Scientist: The target is a bacterial beta-galactosidase, possibly just one domain of it: MAHLRPLDGTPTRGGVFFKGNLHVDSPGDVYVDMADWDKGYLWVNGRLLGRYWRIGPQQRLYCPGPWLKAGDNEVMVLDLHRHVAGRIRAAAHLHRENA
The starting design is a 94-residue minibinder: NNLSPEEKIKIIKKIFTLIIEMFIAFFKLKKILKKTKDPLFNLMFQSMIKFLKKLYEEFKSGKFSKKGLEELLEEAEDMIDMFKKFYDFIKKNQ

The two are predicted to dock like this:
Amino acid sequence: MAHLRPLDGTPTRGGVFFKGNLHVDSPGDVYVDMADWDKGYLWVNGRLLGRYWRIGPQQRLYCPGPWLKAGDNEVMVLDLHRHVAGRIRAAAHLHRENA
Amino acid sequence: NNLSPEEKIKIIKKIFTLIIEMFIAFFKLKKILKKTKDPLFNLMFQSMIKFLKKLYEEFKSGKFSKKGLEELLEEAEDMIDMFKKFYDFIKKNQ
């Protein structure tokens, strides 16, 4: 799970950039769950994973294992509607979550 | 489910109109980024390239399904909104 903070102060309106780190012990393919966010874009280590949208169909974004490294991985989110960070969780498979 | 041929043409025309608006917003943003070499430019550029590739694949396939066209329309609108938000963020922090 990653903890993201806004890039710019304490925003009160949507359209905010958030940045943080996702810790990974052993890099492998993961699905990044964006269900707590509204609509926007997700980058990991400077690479775009895609556009997400809470109402679907892209609530989770696939991240290839080679795009991750052991330890901290930089995460950037632009949410078009939110000004408060959501939770980000990564799981190795769609049908289960890694603790 | 499926769109009529007339509805498909109308949505396609709107997508091209939004693409023009997207490029205007992109070049306006690029103009201010040349001075700073801002790493945010790379994030924006990747997003635009990914959208253009998706647009190309949709036209290459020739399917033009209702779902596919509606997603492209929504993505074009979101892309323009994204470029405006990049512009506002960079301008605020200059």
Where do they meet?

Colleague: All structures here are computed, and every verdict on binding is a prediction from a modeled interface, not a measurement. The binder's second and third helices lie across target strands carrying Phe17, Tyr41, Trp43, Leu48, Met76 and Leu78. The target's Lys39 and Arg51 supply positive charge at one end, and a loop bearing Leu7 and Asp8 marks the other. The best design so far is our reference.

Scientist: Tell me if I32V with K85N compromises binding.

Colleague: Yes, predicted binding drops. Binder position 32 has no steady target contact either way. Lys85 rests on the target's Gly15 and Leu80, while the shorter Asn keeps only Gly15. The binder's Lys50 and Glu75 also lose contacts, and neither mutation can be blamed alone.

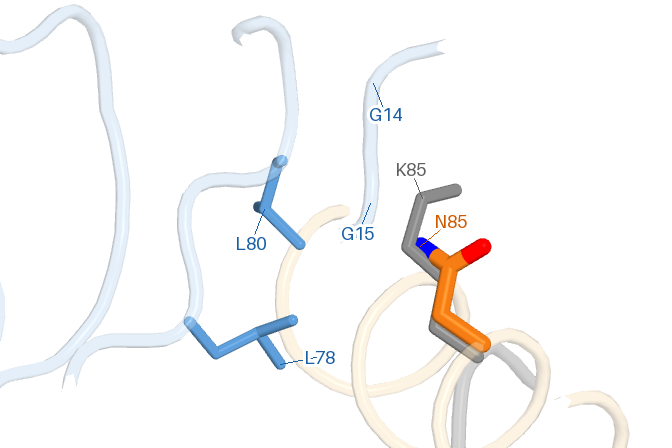
K85N near target Gly15, Leu78 and Leu80, with the old side chain gray, the new one orange and target residues blue. In every panel, a dashed line is a polar contact in that particular model; the text counts only contacts that most of the models share.

Scientist: If D78Q were the only difference from the reference, would binding remain the same?

Colleague: No, it is predicted to fall sharply. The binder's Asp78 forms salt bridges with the target's Lys39 and Arg51 and lies against Leu80. The variant has no reliable placement, plausibly because neutral Gln cannot replace a carboxylate shared between two positive groups.

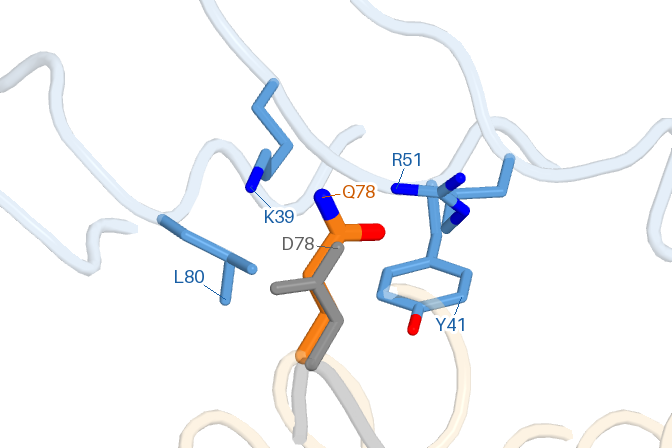
D78Q laid onto the earlier pose, near target Lys39, Tyr41, Arg51 and Leu80.

Scientist: Does binding get worse or better with L43K, Q46M, K85Y and K92I together?

Colleague: Worse, by prediction. In the reference, Leu43 touches the target's Trp43, Gly46 and Met76, Gln46 hydrogen-bonds to target backbone, Lys85 meets Gly15 and Leu80, and Lys92 pairs with Asp8. All four change at once and the pose becomes uncertain, so the cause stays open.

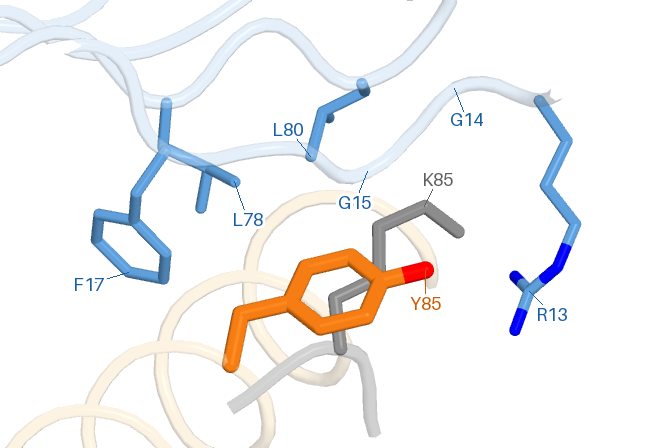
K85Y near target Arg13, Gly15, Phe17, Leu78 and Leu80.

Scientist: Does E75L with K85Q strengthen the binder's hold?

Colleague: No, the modeled hold is much weaker, with no dependable pose. Leu removes an acid lying against the target's Arg51, and Gln shortens the side chain that reaches Leu80. Either could contribute.

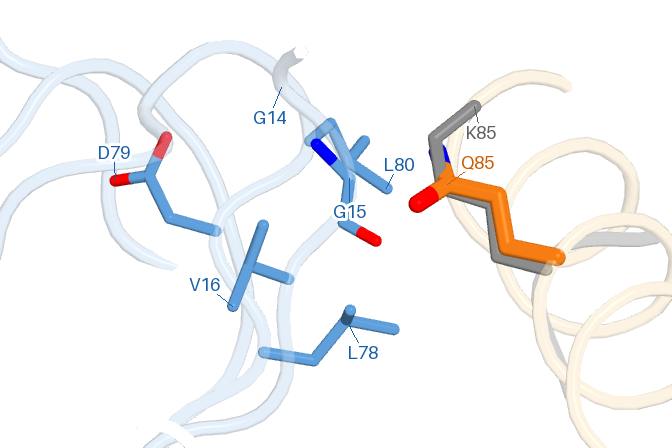
K85Q laid onto the earlier pose, near target Gly15, Leu78 and Leu80.

Scientist: Claim: the variant with L43K and K92A binds better than the reference. Agree or disagree?

Colleague: Disagree; it is expected to bind worse. Lys puts a charge where Leu43 meets the target's Trp43 and Met76, and Ala cannot keep Lys92's salt bridge to the target's Asp8. The pose is unresolved, and the two effects cannot be separated.

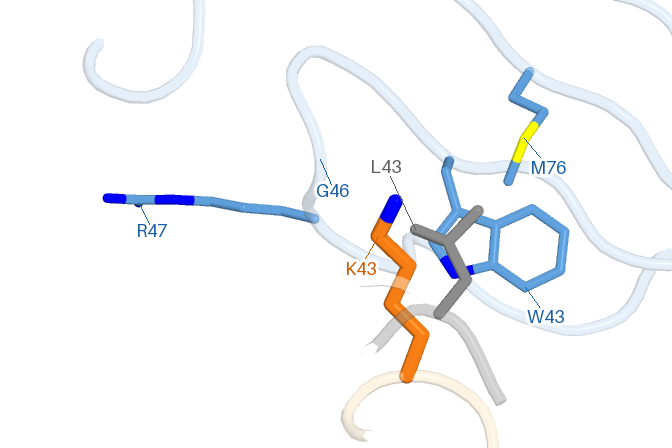
L43K near target Trp43, Gly46, Arg47 and Met76.

Scientist: Tell me if F89V compromises binding.

Colleague: Yes, severely, in the prediction. The binder's Phe89 spans the target's Leu7, Asp8 and Phe17. No trustworthy pose emerges with Val, which may be too short to reach them. Its early branching also suits helices poorly.

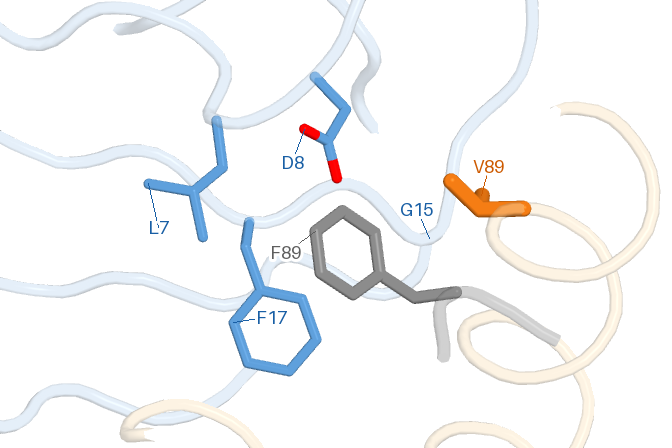
F89V near target Leu7, Asp8, Gly15 and Phe17.

Scientist: With M82F as the only difference, would binding stay the same?

Colleague: No, computed binding falls steeply and the pose is uncertain. The binder's Met82 nestles among the target's Tyr41, Trp43 and Leu78. A flexible chain can follow that surface, whereas a rigid ring probably crowds it despite being hydrophobic too.

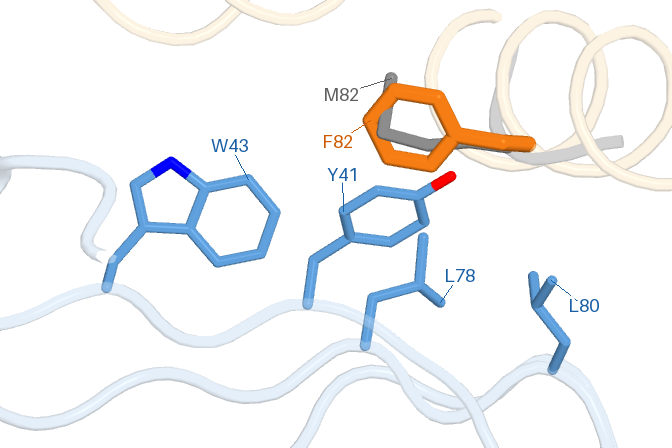
M82F near target Tyr41, Trp43, Leu78 and Leu80.

Scientist: Can you tell me whether K34A makes binding worse or better?

Colleague: Most likely neither, the prediction says. Position 34, on the binder's first helix, makes no lasting target contact as Lys or Ala. Elsewhere, Met44 gains the target's Phe17 and Met82 loses Trp43. The starting design remains the reference.

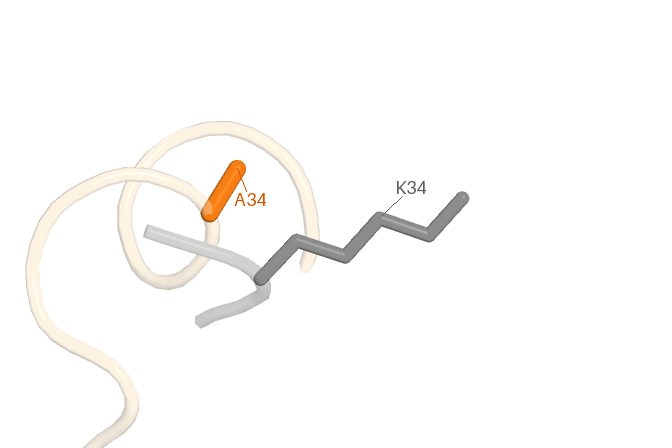
K34A, with no target residue close enough to draw.

Scientist: Do K13S, M22T, E74N and E75Q together strengthen the hold?

Colleague: Yes, predicted binding improves, and all four carry forward. Binder positions 13 and 22 stay off the interface. Asn74 gives up Glu74's salt bridge to the target's Lys39 but still touches Trp53, and Gln75 stays against Arg51. The binder's Met79 gains a backbone hydrogen bond with Tyr41. No single mutation earns the credit, but these two acids are evidently dispensable in this combination.

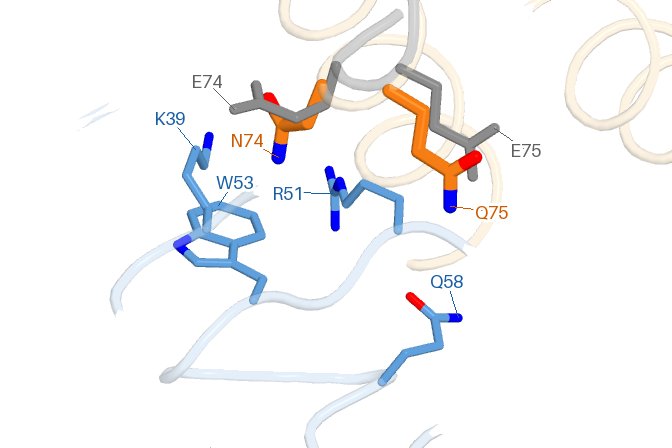
E74N and E75Q near target Lys39, Arg51, Trp53 and Gln58.

Scientist: Claim: the F51Y variant is a better binder than this reference. Agree or disagree?

Colleague: Agree; it is predicted to bind far better and becomes the reference. The binder's Phe51 has no steady target contact, but Tyr51 settles against the target's Tyr41, Leu48 and Gly50. The second helix also changes its grip: Met44 picks up Trp43, Gly46 and Met76, while Leu43 lets go of Trp43. The hydroxyl may favor this seating by making the ring's tip more comfortable beside polar backbone.

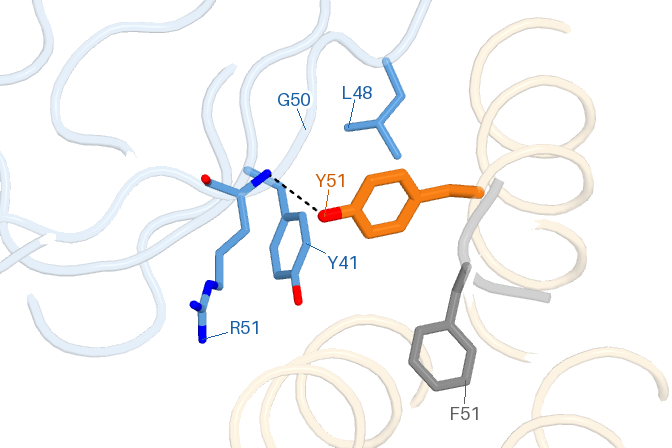
F51Y with the old binder laid onto the new pose, near target Tyr41, Leu48, Gly50 and Arg51.

Scientist: Tell me if K85N alone compromises binding.

Colleague: No, predicted binding is about intact, though Lys stays in the reference. Asn keeps the target's Gly15 and Leu78 and loses Leu80, while the binder's Leu40 gains the target's Glu74. The earlier loss with K85N may therefore reflect I32V or the different background.

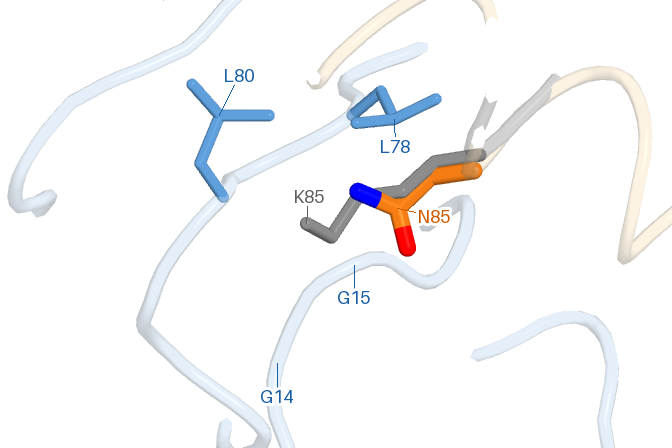
K85N near target Gly14, Gly15, Leu78 and Leu80.

Scientist: If M44Y and D78I were the only differences, would binding remain the same?

Colleague: No, a large decrease is expected, without a settled pose. The binder's Met44 fits among the target's Phe17, Trp43, Gly46 and Met76, where Tyr may be too bulky. Ile removes Asp78's two salt bridges, echoing D78Q, so Tyr's own share is unknown.

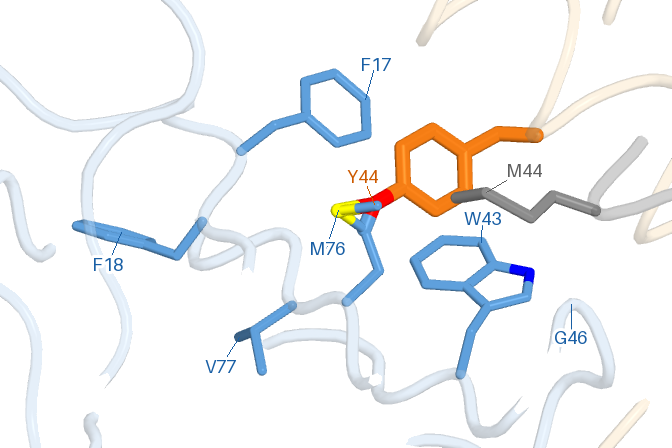
M44Y near target Phe17, Trp43, Gly46 and Met76.

Scientist: Is binding worse or better with F26M and F89Q?

Colleague: Better, by prediction, and both are kept. Binder position 26 stays clear of the target. Gln89 still reaches the target's Leu7 and Phe17, though it no longer presses on Asp8. The binder's Phe41 gains Leu7, and Lys85 loses Leu80. Position 89 apparently needs no ring, but either mutation could drive the gain.

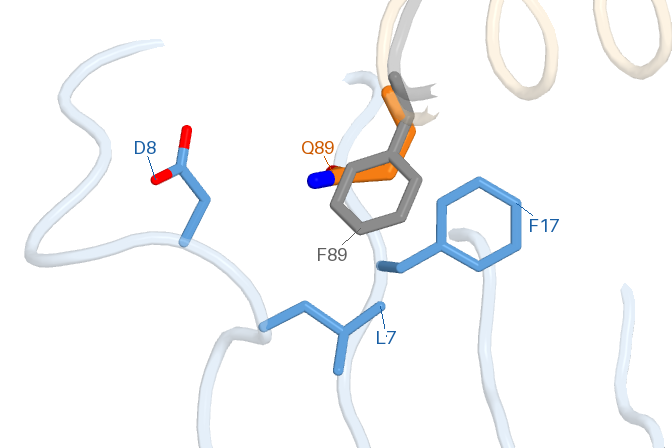
F89Q near target Leu7, Asp8 and Phe17.

Scientist: Does L43K by itself strengthen the hold?

Colleague: Yes, modeled binding strengthens, and this becomes the reference. By now Leu43 touches only the target's Gly46. Lys keeps that contact and hydrogen-bonds to the backbone of target Asn45, despite the like charge of Arg47 nearby. The binder's Tyr51 also gains a hydrogen bond to Arg51's backbone, while Asn74 loses its bond to that residue. The earlier L43K variants also lost Lys92, and were made when Leu43 had more hydrophobic contacts to give up. Either difference could explain the reversal.

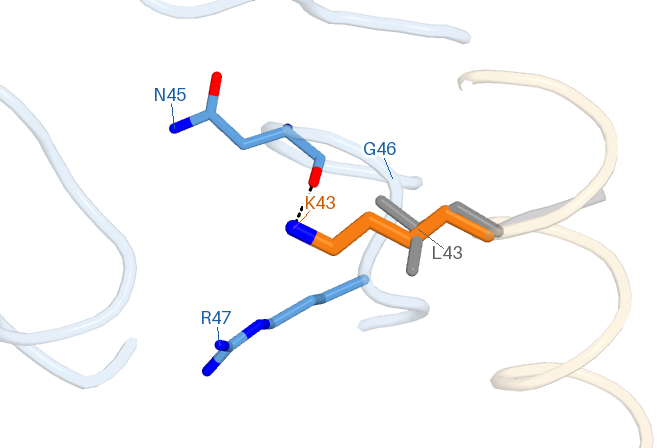
L43K near target Asn45, Gly46 and Arg47.

Scientist: Claim: F41A gives a better binder. Agree or disagree?

Colleague: Disagree; it is computed to be about equal, so Phe stays. Ala loses the contact with the target's Leu7, which suggests that contact is peripheral. The binder's Tyr51 slips off Tyr41 and moves its hydrogen bond from the backbone of target Arg51 to that of Leu49.

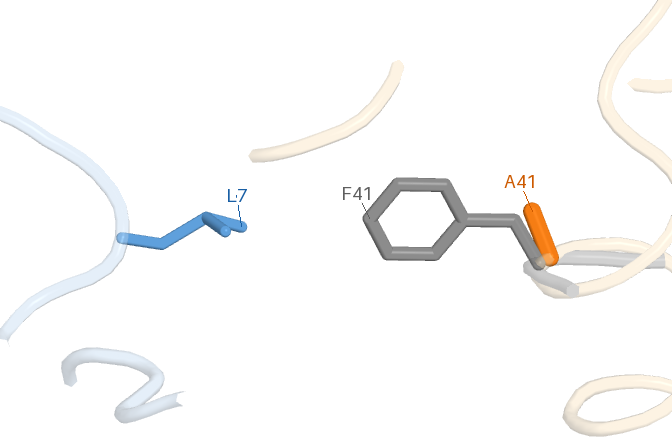
F41A near target Leu7.

Scientist: Tell me if E71A, N74D, Q75W and Q89N together compromise binding.

Colleague: Yes, heavily, in the prediction, and no clear pose remains. Ala removes Glu71's salt bridge with the target's Arg51. Asp adds charge beside Trp53, and Trp adds bulk where Gln75 only grazes Tyr41 and Arg51. Asn shortens Gln89, which in the reference touches Leu7 and Phe17 and hydrogen-bonds to Asp8. Any of these could matter.

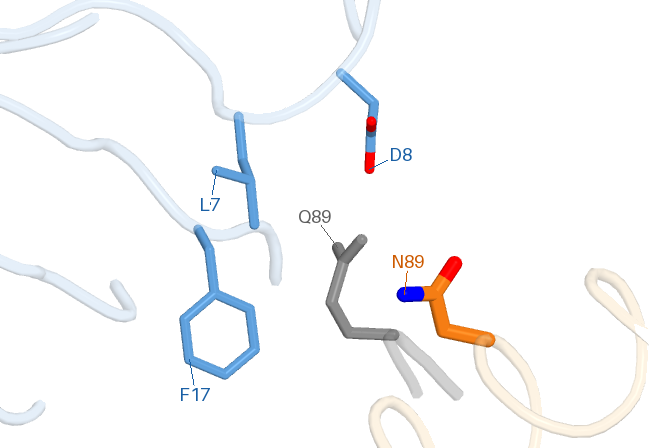
Q89N laid onto the earlier pose, near target Leu7, Asp8 and Phe17.

Scientist: Were Q89W the only difference, would binding stay the same?

Colleague: No, it is expected to decrease. Trp keeps the target's Leu7, Phe17 and the hydrogen bond to Asp8, and adds packing against Asp8 and Val16. The contacts don't explain the loss, but they show that touching more need not mean ranking higher.

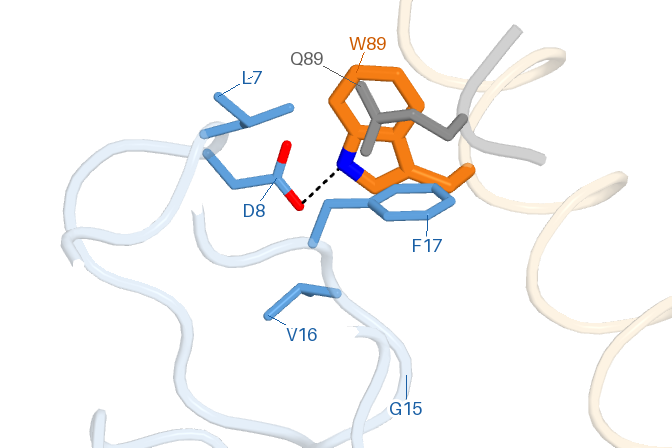
Q89W near target Leu7, Asp8, Val16 and Phe17.

Scientist: Does L40V make binding worse or better?

Colleague: Neither, going by the prediction, and Leu stays. The binder's Leu40 only brushes the target's Asn45, Gly46, Glu74 and Met76, and Val brushes Glu74 alone. There is probably little to lose.

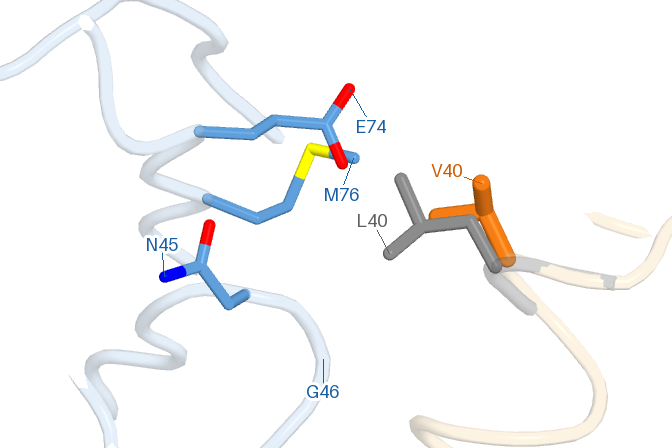
L40V near target Asn45, Gly46, Glu74 and Met76.

Scientist: Does Q89E strengthen the hold?

Colleague: No, predicted binding stays roughly where it is, and Gln is retained. Glu keeps the target's Leu7 and Phe17, but trades the hydrogen bond to Asp8 for a nearby like charge. That it costs so little suggests that size and reach matter more here than charge.

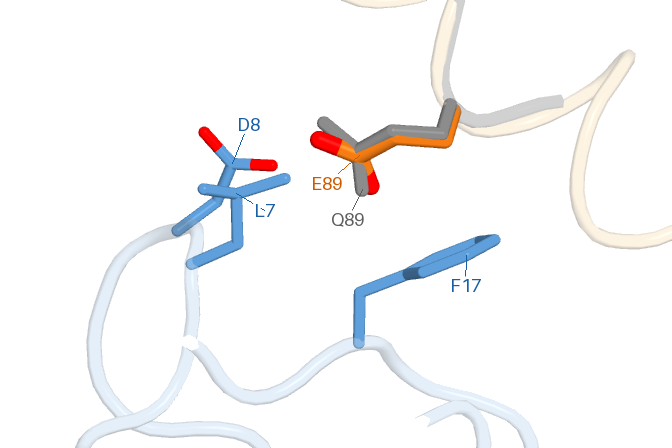
Q89E near target Leu7, Asp8 and Phe17.

Scientist: Which design is best overall?

Colleague: The one carrying K13S, M22T, F26M, L43K, F51Y, E74N, E75Q and F89Q. It is predicted to bind far better than the start, with a confidently modeled interface. Its sequence is: NNLSPEEKIKIISKIFTLIIETFIAMFKLKKILKKTKDPLFNKMFQSMIKYLKKLYEEFKSGKFSKKGLEELLNQAEDMIDMFKKFYDQIKKNQ

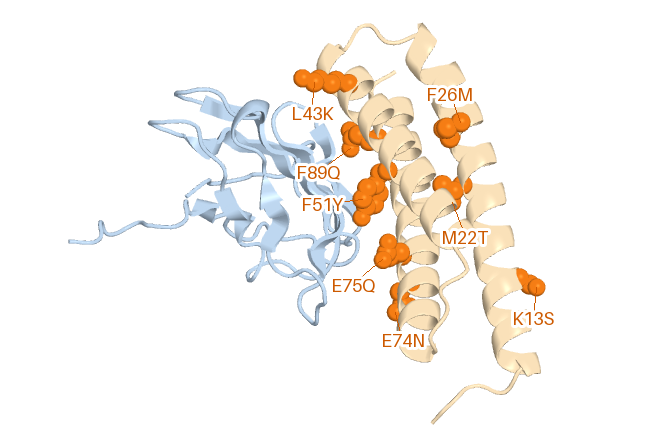
The final complex, with the target pale blue, the binder pale orange and side chains that differ from the start as orange spheres.

Scientist: So what does this target want from a binder?

Colleague: The predictions favor an Asp at binder position 78, paired with the target's Lys39 and Arg51, and flexible Met side chains at 82 and 44 on the hydrophobic patch around Trp43. They favor Tyr at 51 against the target's Tyr41, Leu48 and Gly50, the largest gain from a single mutation. With that in place, Lys at 43 can reach the backbone of target Asn45. At 89, a medium-length side chain such as Gln or Glu suits Leu7 and Phe17. The binder's Glu71 and Lys92 add salt bridges to Arg51 and Asp8, though neither is tested alone.

Binder positions 34, 40, 41 and 85 each tolerate a smaller residue in at least one background. The predictions argue against neutralizing Asp78, putting a rigid ring at 82, or using stubby Val or bulky Trp at 89.